Mutating an antibody Fv against ClpS

The starting design was an antibody Fv modelled against the ATP-dependent Clp protease adapter protein ClpS, with its heavy chain mainly on the target's loops and its light chain on the helices. All structures and binding outcomes here came from computation, and none was measured. Residues are numbered sequentially along each chain, not by an antibody scheme.

Target: MFKVIMHNDDYTSMEFVVEMLMQVFHKSPTEANQIMLHIHFKGNGLCGVFPFEVAETKIAKVHATARAQGYPLRCSLAKA

Starting design: VH: EVQLQQSGAELVKPGASVKLSCTASGFTFSLAHIHWVKQRPEQGLEWIGRIRIRIGNTKYDPKFQGKATITADTSSNSAYLQLSSLTSEDTAVYYCSRRGSRSPFDYWGQGTLVTVSA VL: DIQMTQSPSSLSASLGGKVTITCKASQDIYKFLAWYQHKPGKGPRLLIHYAYLLHPGIPSRFSGSGSGRDYSFSISNLEPEDIATYYCLQSSGQPTFGGGTKLEIK

The two are predicted to dock like this:
Amino acid sequence: MFKVIMHNDDYTSMEFVVEMLMQVFHKSPTEANQIMLHIHFKGNGLCGVFPFEVAETKIAKVHATARAQGYPLRCSLAKA
Amino acid sequence: EVQLQQSGAELVKPGASVKLSCTASGFTFSLAHIHWVKQRPEQGLEWIGRIRIRIGNTKYDPKFQGKATITADTSSNSAYLQLSSLTSEDTAVYYCSRRGSRSPFDYWGQGTLVTVSA
Amino acid sequence: DIQMTQSPSSLSASLGGKVTITCKASQDIYKFLAWYQHKPGKGPRLLIHYAYLLHPGIPSRFSGSGSGRDYSFSISNLEPEDIATYYCLQSSGQPTFGGGTKLEIK
């Protein structure tokens, strides 16, 4: 099982982070906003824990969507 | 420090065009989204549109479709607003602003006054 | 488009007093609301974002609150430098500003 970690940057909007947490990680609006604020204040935050292949697919989707909207948002993996 | 430096005031005749500039420093311009906002005398703020610099994608409020054209040049770290077929309704202060990660429009230029007078 | 209804359009208040300005959105904006101070000859100044988060360098006498469609902004202990026009802005969708509130100090 792998953690998906989302990283703060100086260009990706809070609104876009919430959108990704809801669409890709299926967070409720309340939970997505809480995770977004954690990323904002602490520099990164946990999006979820998944099998390796699922985590890779979710990261790829986040990165593709971010780049298509001109954002440098990054996610990474860590063993759970 | 983040700075957005706008070009100087313009006095122009009806029917002409004008191109305003907004030069950025203190951040990675190619990763930024730059917005333009209009303020007519004694009136509120109106969003004109924005450009996502890296991908060149623009979006405009319908009120400004055909009036405004937003462009950018990464070699000079500058965004531009071109206004066409000027009328007295275009007399306003025009601001550029950066879309911040924390908030919309966290840094603004000083504004450029455009006066359209016969 | 998300419409923002800001009230009042103008205010007059005494030094050291407190004022409150409201903005109502046409739909839920999930606290993606910012407050700006605007003085003639200058670019707008960000005061508050995400409904209640104070921008760095802004005095704590400025505050914001709200959720859903309903948001408020207050200035306590009014000072002469607070003479300005104040705007809300929603960024949940295409950015839209409230109509503004012109503050005078008597």

Heavy-chain F27, T28 and L31 gathered around target Y11, while heavy-chain H33, R52 and I55 met target Q69 to Y71. In CDR-H3, R99 formed a salt bridge with target E15, S101 lay along target D9 to M14, and R102 rested against target H40. Light-chain F32, Y50 and L53 covered a largely hydrophobic patch of target M14, V18, M36, L37 and F41, and light-chain S91 hydrogen-bonded to target E15. Each variant was made from the incumbent, the best design so far, and compared with it.

1. Heavy-chain L31I/S101N with light-chain F32N made predicted binding far weaker. Heavy-chain I31 kept the leucine's contacts, and N101 gained a hydrogen bond to target N8 but lost target Y11 and the backbone bond to M14. Light-chain N32 retained target E15 while giving up M14, V18 and M36. Uncovering those hydrophobic side chains was a plausible cost, and the starting design stayed.

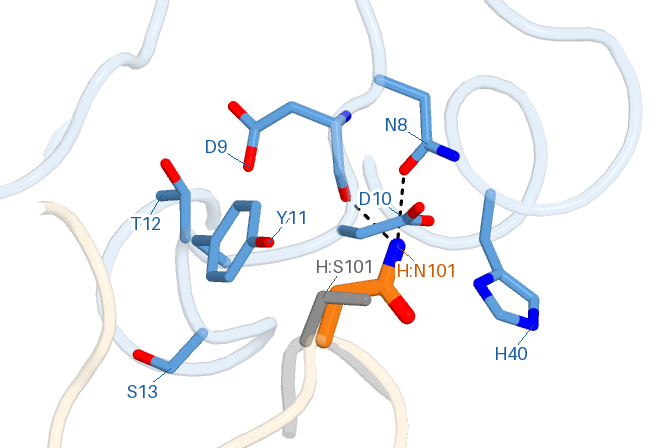
Heavy-chain S101N near target N8, D9, D10 and Y11, with the old side chain gray, the new one orange and target residues blue. Throughout, dashed lines are the polar contacts of just the one model drawn; the discussion ignores those that don't recur across predictions.

2. With heavy-chain F27Y and light-chain H49R/Y50N, computed binding went down sharply, and the Fv could not be placed reliably. Light-chain Y50 had hydrogen-bonded to target N33 while lying against M36 and L37, a combination that a short asparagine would struggle to reproduce. The light-chain framework mutation also put a charge near target M14 and H40. Without a dependable model, these remained guesses.

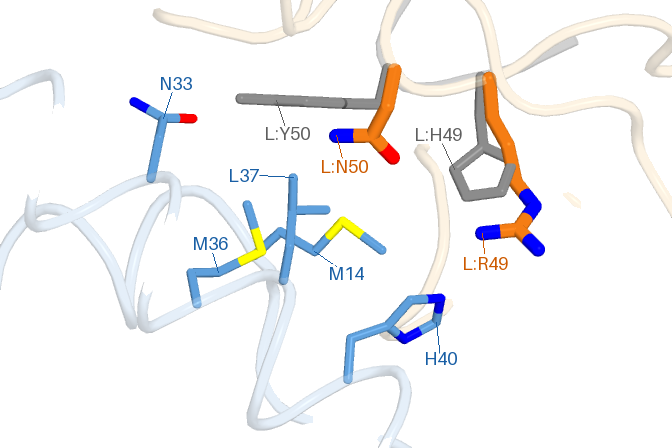
Light-chain Y50N and H49R beside target M14, N33, M36, L37 and H40.

3. Heavy-chain F27Y/G100S plus light-chain Y52M was predicted to weaken binding. Heavy-chain Y27 only grazed target Y11, where phenylalanine had packed, and S100 made just glancing contacts. Light-chain M52 lost a marginal contact with target L37. Heavy-chain A32 now met target Y11, but heavy-chain H33 lost its bond to the target G70 backbone, suggesting a small, unhelpful rearrangement.

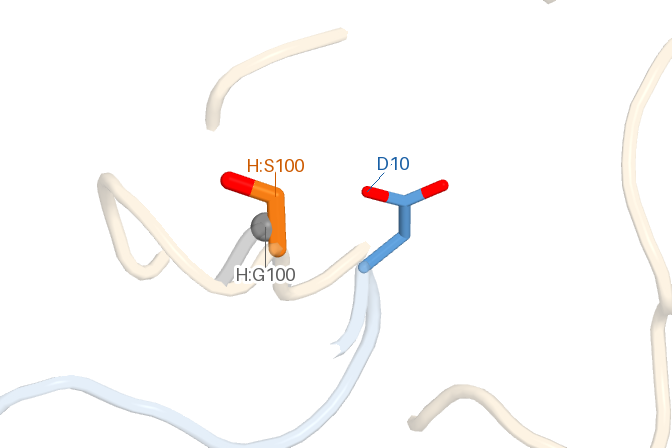
Heavy-chain G100S next to target D10.

4. Heavy-chain T28V/H33Q/I55L left computed binding about the same. V28 kept the backbone hydrogen bond to target Y11 and replaced the hydroxyl's bond with packing. Q33 bonded to target Y71 instead of the Q69 and G70 backbone, and L55 sat much as isoleucine had. These looked like even exchanges, and the starting design remained the incumbent.

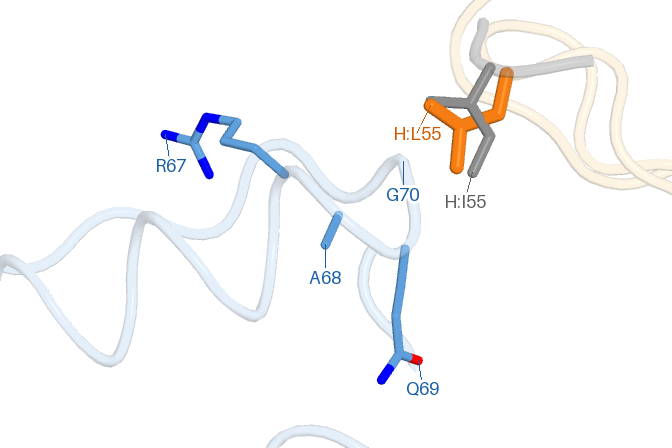
Heavy-chain I55L beside target R67, A68, Q69 and G70.

5. Predicted binding was much weaker for heavy-chain F27H/R99Y with light-chain F32W. Heavy-chain H27 still met target Y11, and Y99 replaced the salt bridge to target E15 with a hydrogen bond and packing against S13 and E15. Light-chain W32 reached the same residues as phenylalanine. The larger ring may have fitted less well, but the contacts did not explain so large a drop.

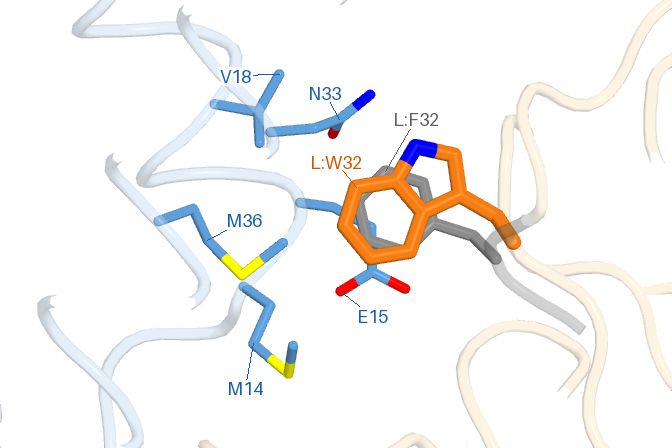
Light-chain F32W among target M14, E15, V18, N33 and M36.

6. Heavy-chain R99D together with light-chain Y30Q was predicted to strengthen binding. Heavy-chain D99 gave up the salt bridge to target E15 and held no lasting target contact. Light-chain Q30 brushed target P29 as well as N33, and light-chain Y50 extended its packing to target M14. The salt bridge was evidently dispensable, perhaps because burying charges costs much of what pairing them returns. Neither mutation could be credited alone, and both entered the new incumbent.

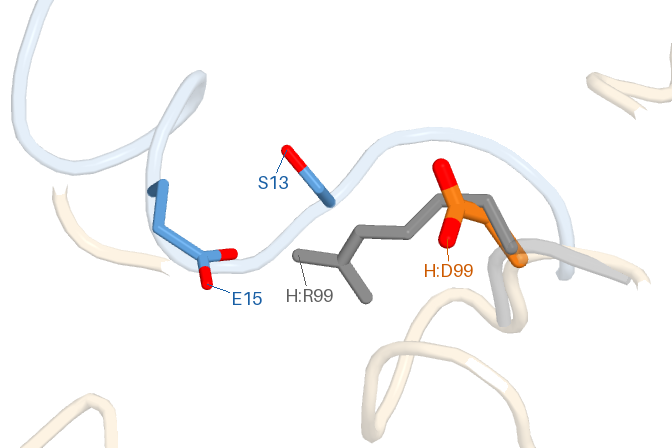
Heavy-chain R99D near target S13 and E15.

7. Computed binding fell steeply with heavy-chain H33E/R52T/G100A, and no trustworthy arrangement of the complex emerged. H33 had bonded to the target G70 backbone and lain against Y71, R52 had met target Q69, and G100 had skimmed target D10. A carboxylate would be a poor partner for backbone carbonyls, and alanine might have restricted CDR-H3, but the cause was unresolved.

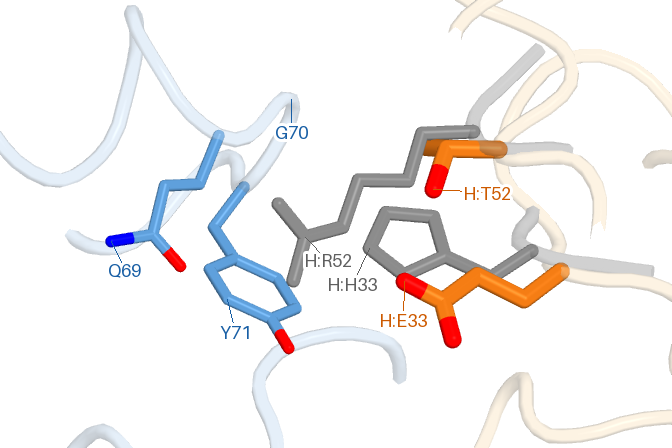
Heavy-chain H33E and R52T beside target Q69, G70 and Y71.

8. Heavy-chain I55D with light-chain Y50E/S91R also gave far weaker predicted binding and an uncertain placement. Every mutation introduced a charge. Light-chain E50 replaced the ring covering target M14, M36 and L37, and heavy-chain D55 removed a nonpolar contact with target Q69 and G70. Light-chain R91 might have paired with target E15, but could have been too long for the space serine had used.

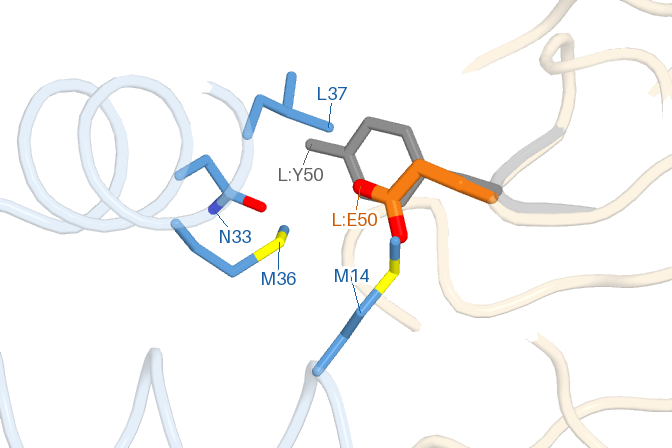
Light-chain Y50E near target M14, N33, M36 and L37.

9. With heavy-chain L31R/I55V/R102K, computed binding went up. R102 had engaged only target H40, whereas K102 kept that packing, hydrogen-bonded to target N8 and the D9 backbone, and lay against D10. A compact amine plausibly suited this acidic loop. R31 packed against target Y11 and P72, while V55 drew back to light contact. Heavy-chain R52 gained a bond to target Q69, heavy-chain R54 reached target G70, and light-chain H49 reached target M14, although heavy-chain T28, H33 and S101 each lost a hydrogen bond. All three mutations were carried forward, their separate contributions unknown.

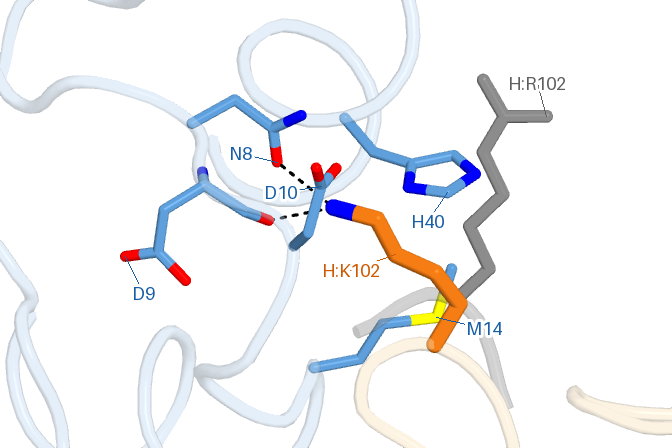
Heavy-chain R102K among target N8, D9, D10, M14 and H40.

10. Light-chain Y50K/L53V was predicted to weaken binding greatly. K50 preserved the hydrogen bond to target N33 but lost the packing against M14, M36 and L37, and the shorter V53 no longer held target F41. Light-chain F32 and H49 lost hydrophobic contacts too, and new heavy-chain contacts with target M14 did not compensate. The likely lesson was that this patch needed nonpolar cover beyond the hydrogen bond.

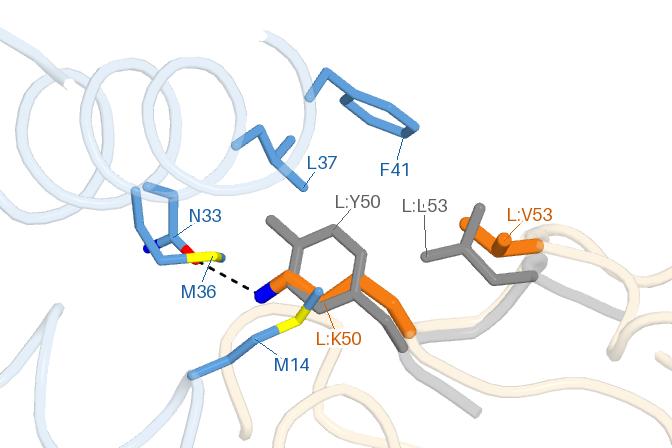
Light-chain Y50K and L53V facing target M14, N33, M36, L37 and F41.

11. Predicted binding was stronger with heavy-chain R52T/N57T and light-chain K31Q. Heavy-chain T52 still lay against target Q69 but without arginine's hydrogen bond, and T57 stayed at the margin near target A68. Light-chain Q31 came just within reach of target N33. The clearer gains were among neighbours: light-chain Q30 formed hydrogen bonds with target N33, and heavy-chain K102 packed against target M14. This variant became the incumbent, and it suggested that R52T alone had not caused the drop in variant 7.

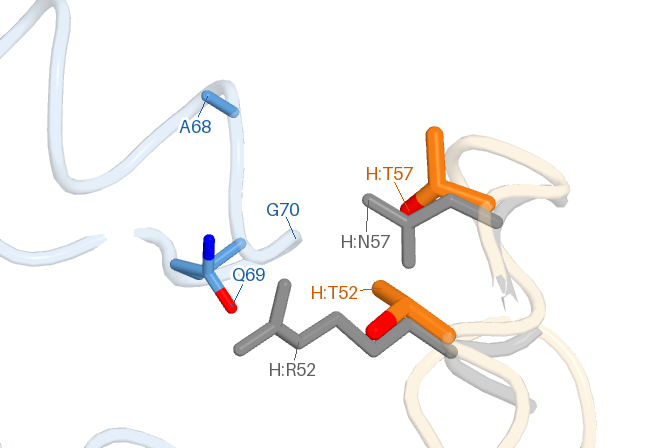
Heavy-chain R52T and N57T beside target A68, Q69 and G70.

12. Heavy-chain P104K with light-chain F32L/L53N sent computed binding far down, leaving the binding orientation in doubt. Leucine offered less surface than light-chain F32 had spread over target M14, E15, V18 and M36, and asparagine was a polar substitute opposite target F41. Heavy-chain P104 had only skirted target E15, but may have helped shape CDR-H3.

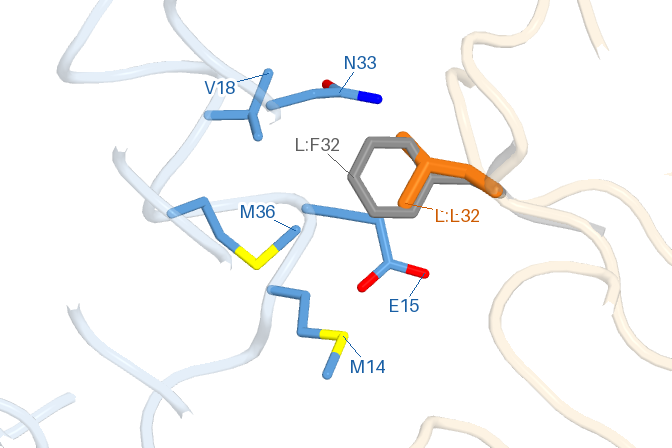
Light-chain F32L, overlaid on the earlier design's pose, with target M14, E15, V18, N33 and M36.

13. For heavy-chain S101F/K102S/P104L, predicted binding was much weaker. F101 packed against target Y11 instead of D10, and L104 leaned on target E15. S102 lost the lysine's hydrogen bonds to target N8 and the D9 and T12 backbone, along with firm contact with M14 and H40. Added hydrophobic bulk apparently could not replace that polar network.

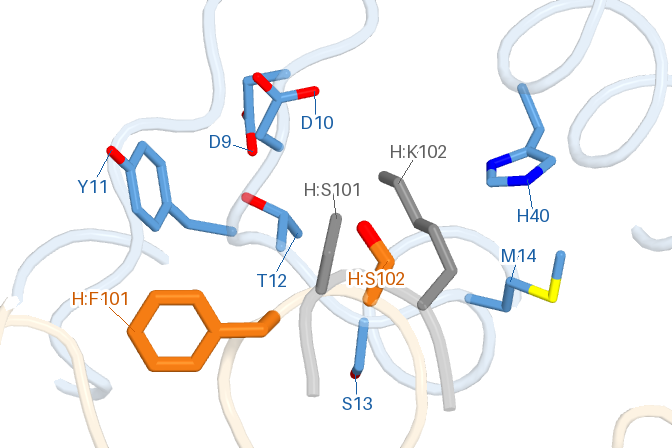
Heavy-chain K102S and S101F along target D9 to M14 and H40.

14. Heavy-chain T52N/R54E with light-chain F32Y was predicted to weaken binding severely, and the docking was unreliable. Heavy-chain T52 and R54 had rested against target Q69 and G70, and R54E reversed the charge there. Light-chain Y32 added a hydroxyl at a mostly nonpolar site. Any of these could have contributed.

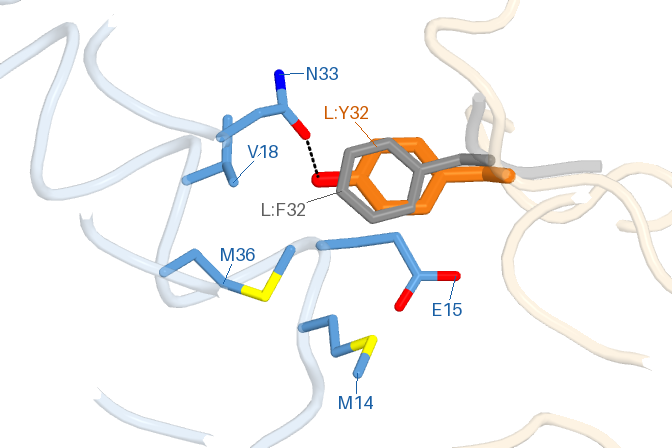
Light-chain F32Y near target M14, E15, V18, N33 and M36.

15. Computed binding again dropped a long way with heavy-chain R54V and light-chain F32Y. Heavy-chain V54 kept the contact with target G70. Light-chain Y32 gained a hydrogen bond to target N33 but lost M36, while light-chain Q30 lost its packing against target P29 and its backbone bond to N33. The hydroxyl seemed to disturb its neighbours, though heavy-chain R54 had changed in both F32Y variants and could not be excluded.

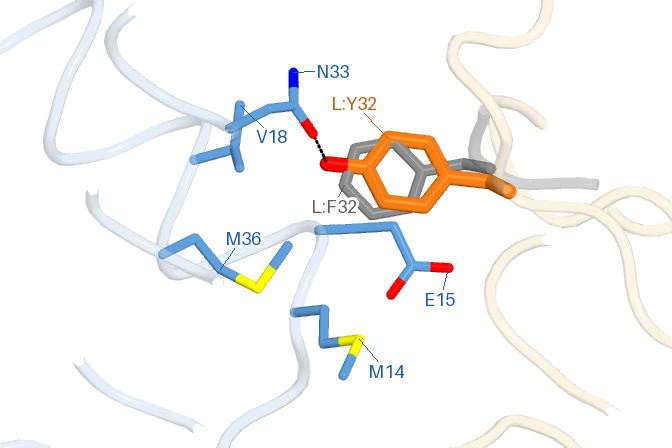
Light-chain F32Y beside target M14, E15, V18, N33 and M36.

16. Heavy-chain R31S/H33W/R50G made predicted binding far weaker, with no credible placement. R31 had lain against target Y11, H33 had bonded to the target Q69 backbone and met Y71, and R50 had hydrogen-bonded to target Q69. Shortening both arginines probably removed support, while tryptophan may have crowded the loop.

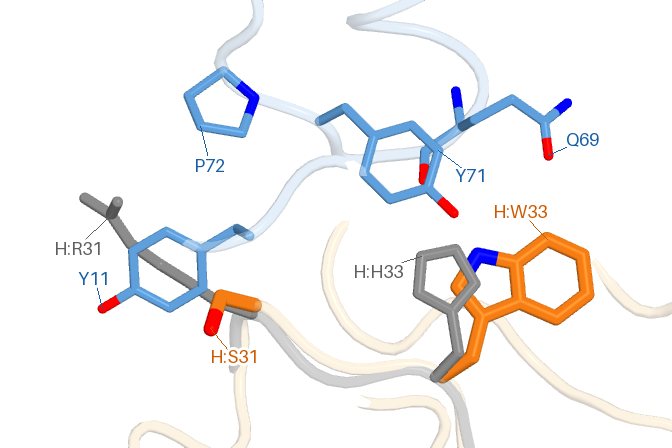
Heavy-chain H33W and R31S, overlaid on the earlier design's pose, with target Y11, Q69, Y71 and P72.

The best design was variant 11, which carried heavy-chain L31R/R52T/I55V/N57T/R99D/R102K and light-chain Y30Q/K31Q. Its predicted binding was far stronger than the starting design's, and its interface was modelled with confidence.

Final design: VH: EVQLQQSGAELVKPGASVKLSCTASGFTFSRAHIHWVKQRPEQGLEWIGRITIRVGTTKYDPKFQGKATITADTSSNSAYLQLSSLTSEDTAVYYCSRDGSKSPFDYWGQGTLVTVSA VL: DIQMTQSPSSLSASLGGKVTITCKASQDIQQFLAWYQHKPGKGPRLLIHYAYLLHPGIPSRFSGSGSGRDYSFSISNLEPEDIATYYCLQSSGQPTFGGGTKLEIK

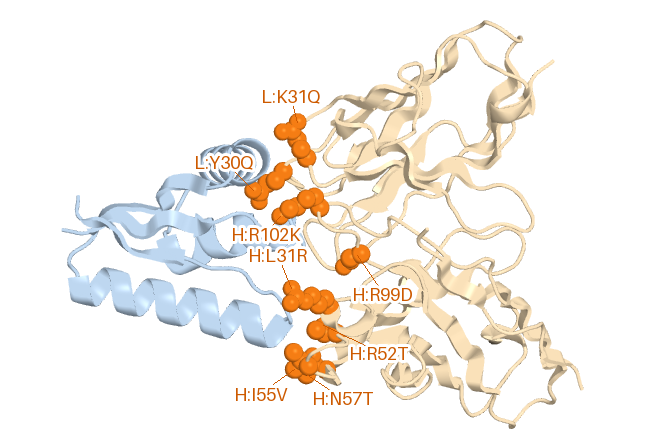
The whole final complex, with the target pale blue, the binder pale orange and side chains that differ from the start as orange spheres.

The predictions favored hydrophobic cover over the target's helices: light-chain F32 on target M14, V18 and M36, light-chain Y50 on target M14, M36 and L37, and light-chain L53 on target F41. Every variant that changed one of these had much weaker computed binding, even with another aromatic at light-chain 32, though none changed one alone. Around that patch they favored neutral hydrogen-bonding groups, with light-chain Q30 at target P29 and N33 and light-chain S91 at target E15. A salt bridge to E15 was not required.

On the target's loops, the predictions favored lysine at heavy-chain 102 for target N8, D9 and T12, a small serine beside it at 101, and a long side chain at heavy-chain 31 against target Y11. Target Q69 to Y71 appeared to suit a moderately sized polar residue at heavy-chain 33, supported by heavy-chain R50, T52 and R54. The changes to avoid were charged or small polar residues over the hydrophobic patch, acidic residues facing target Q69 to Y71, and hydrogen bonds gained at the expense of nonpolar packing on the helices.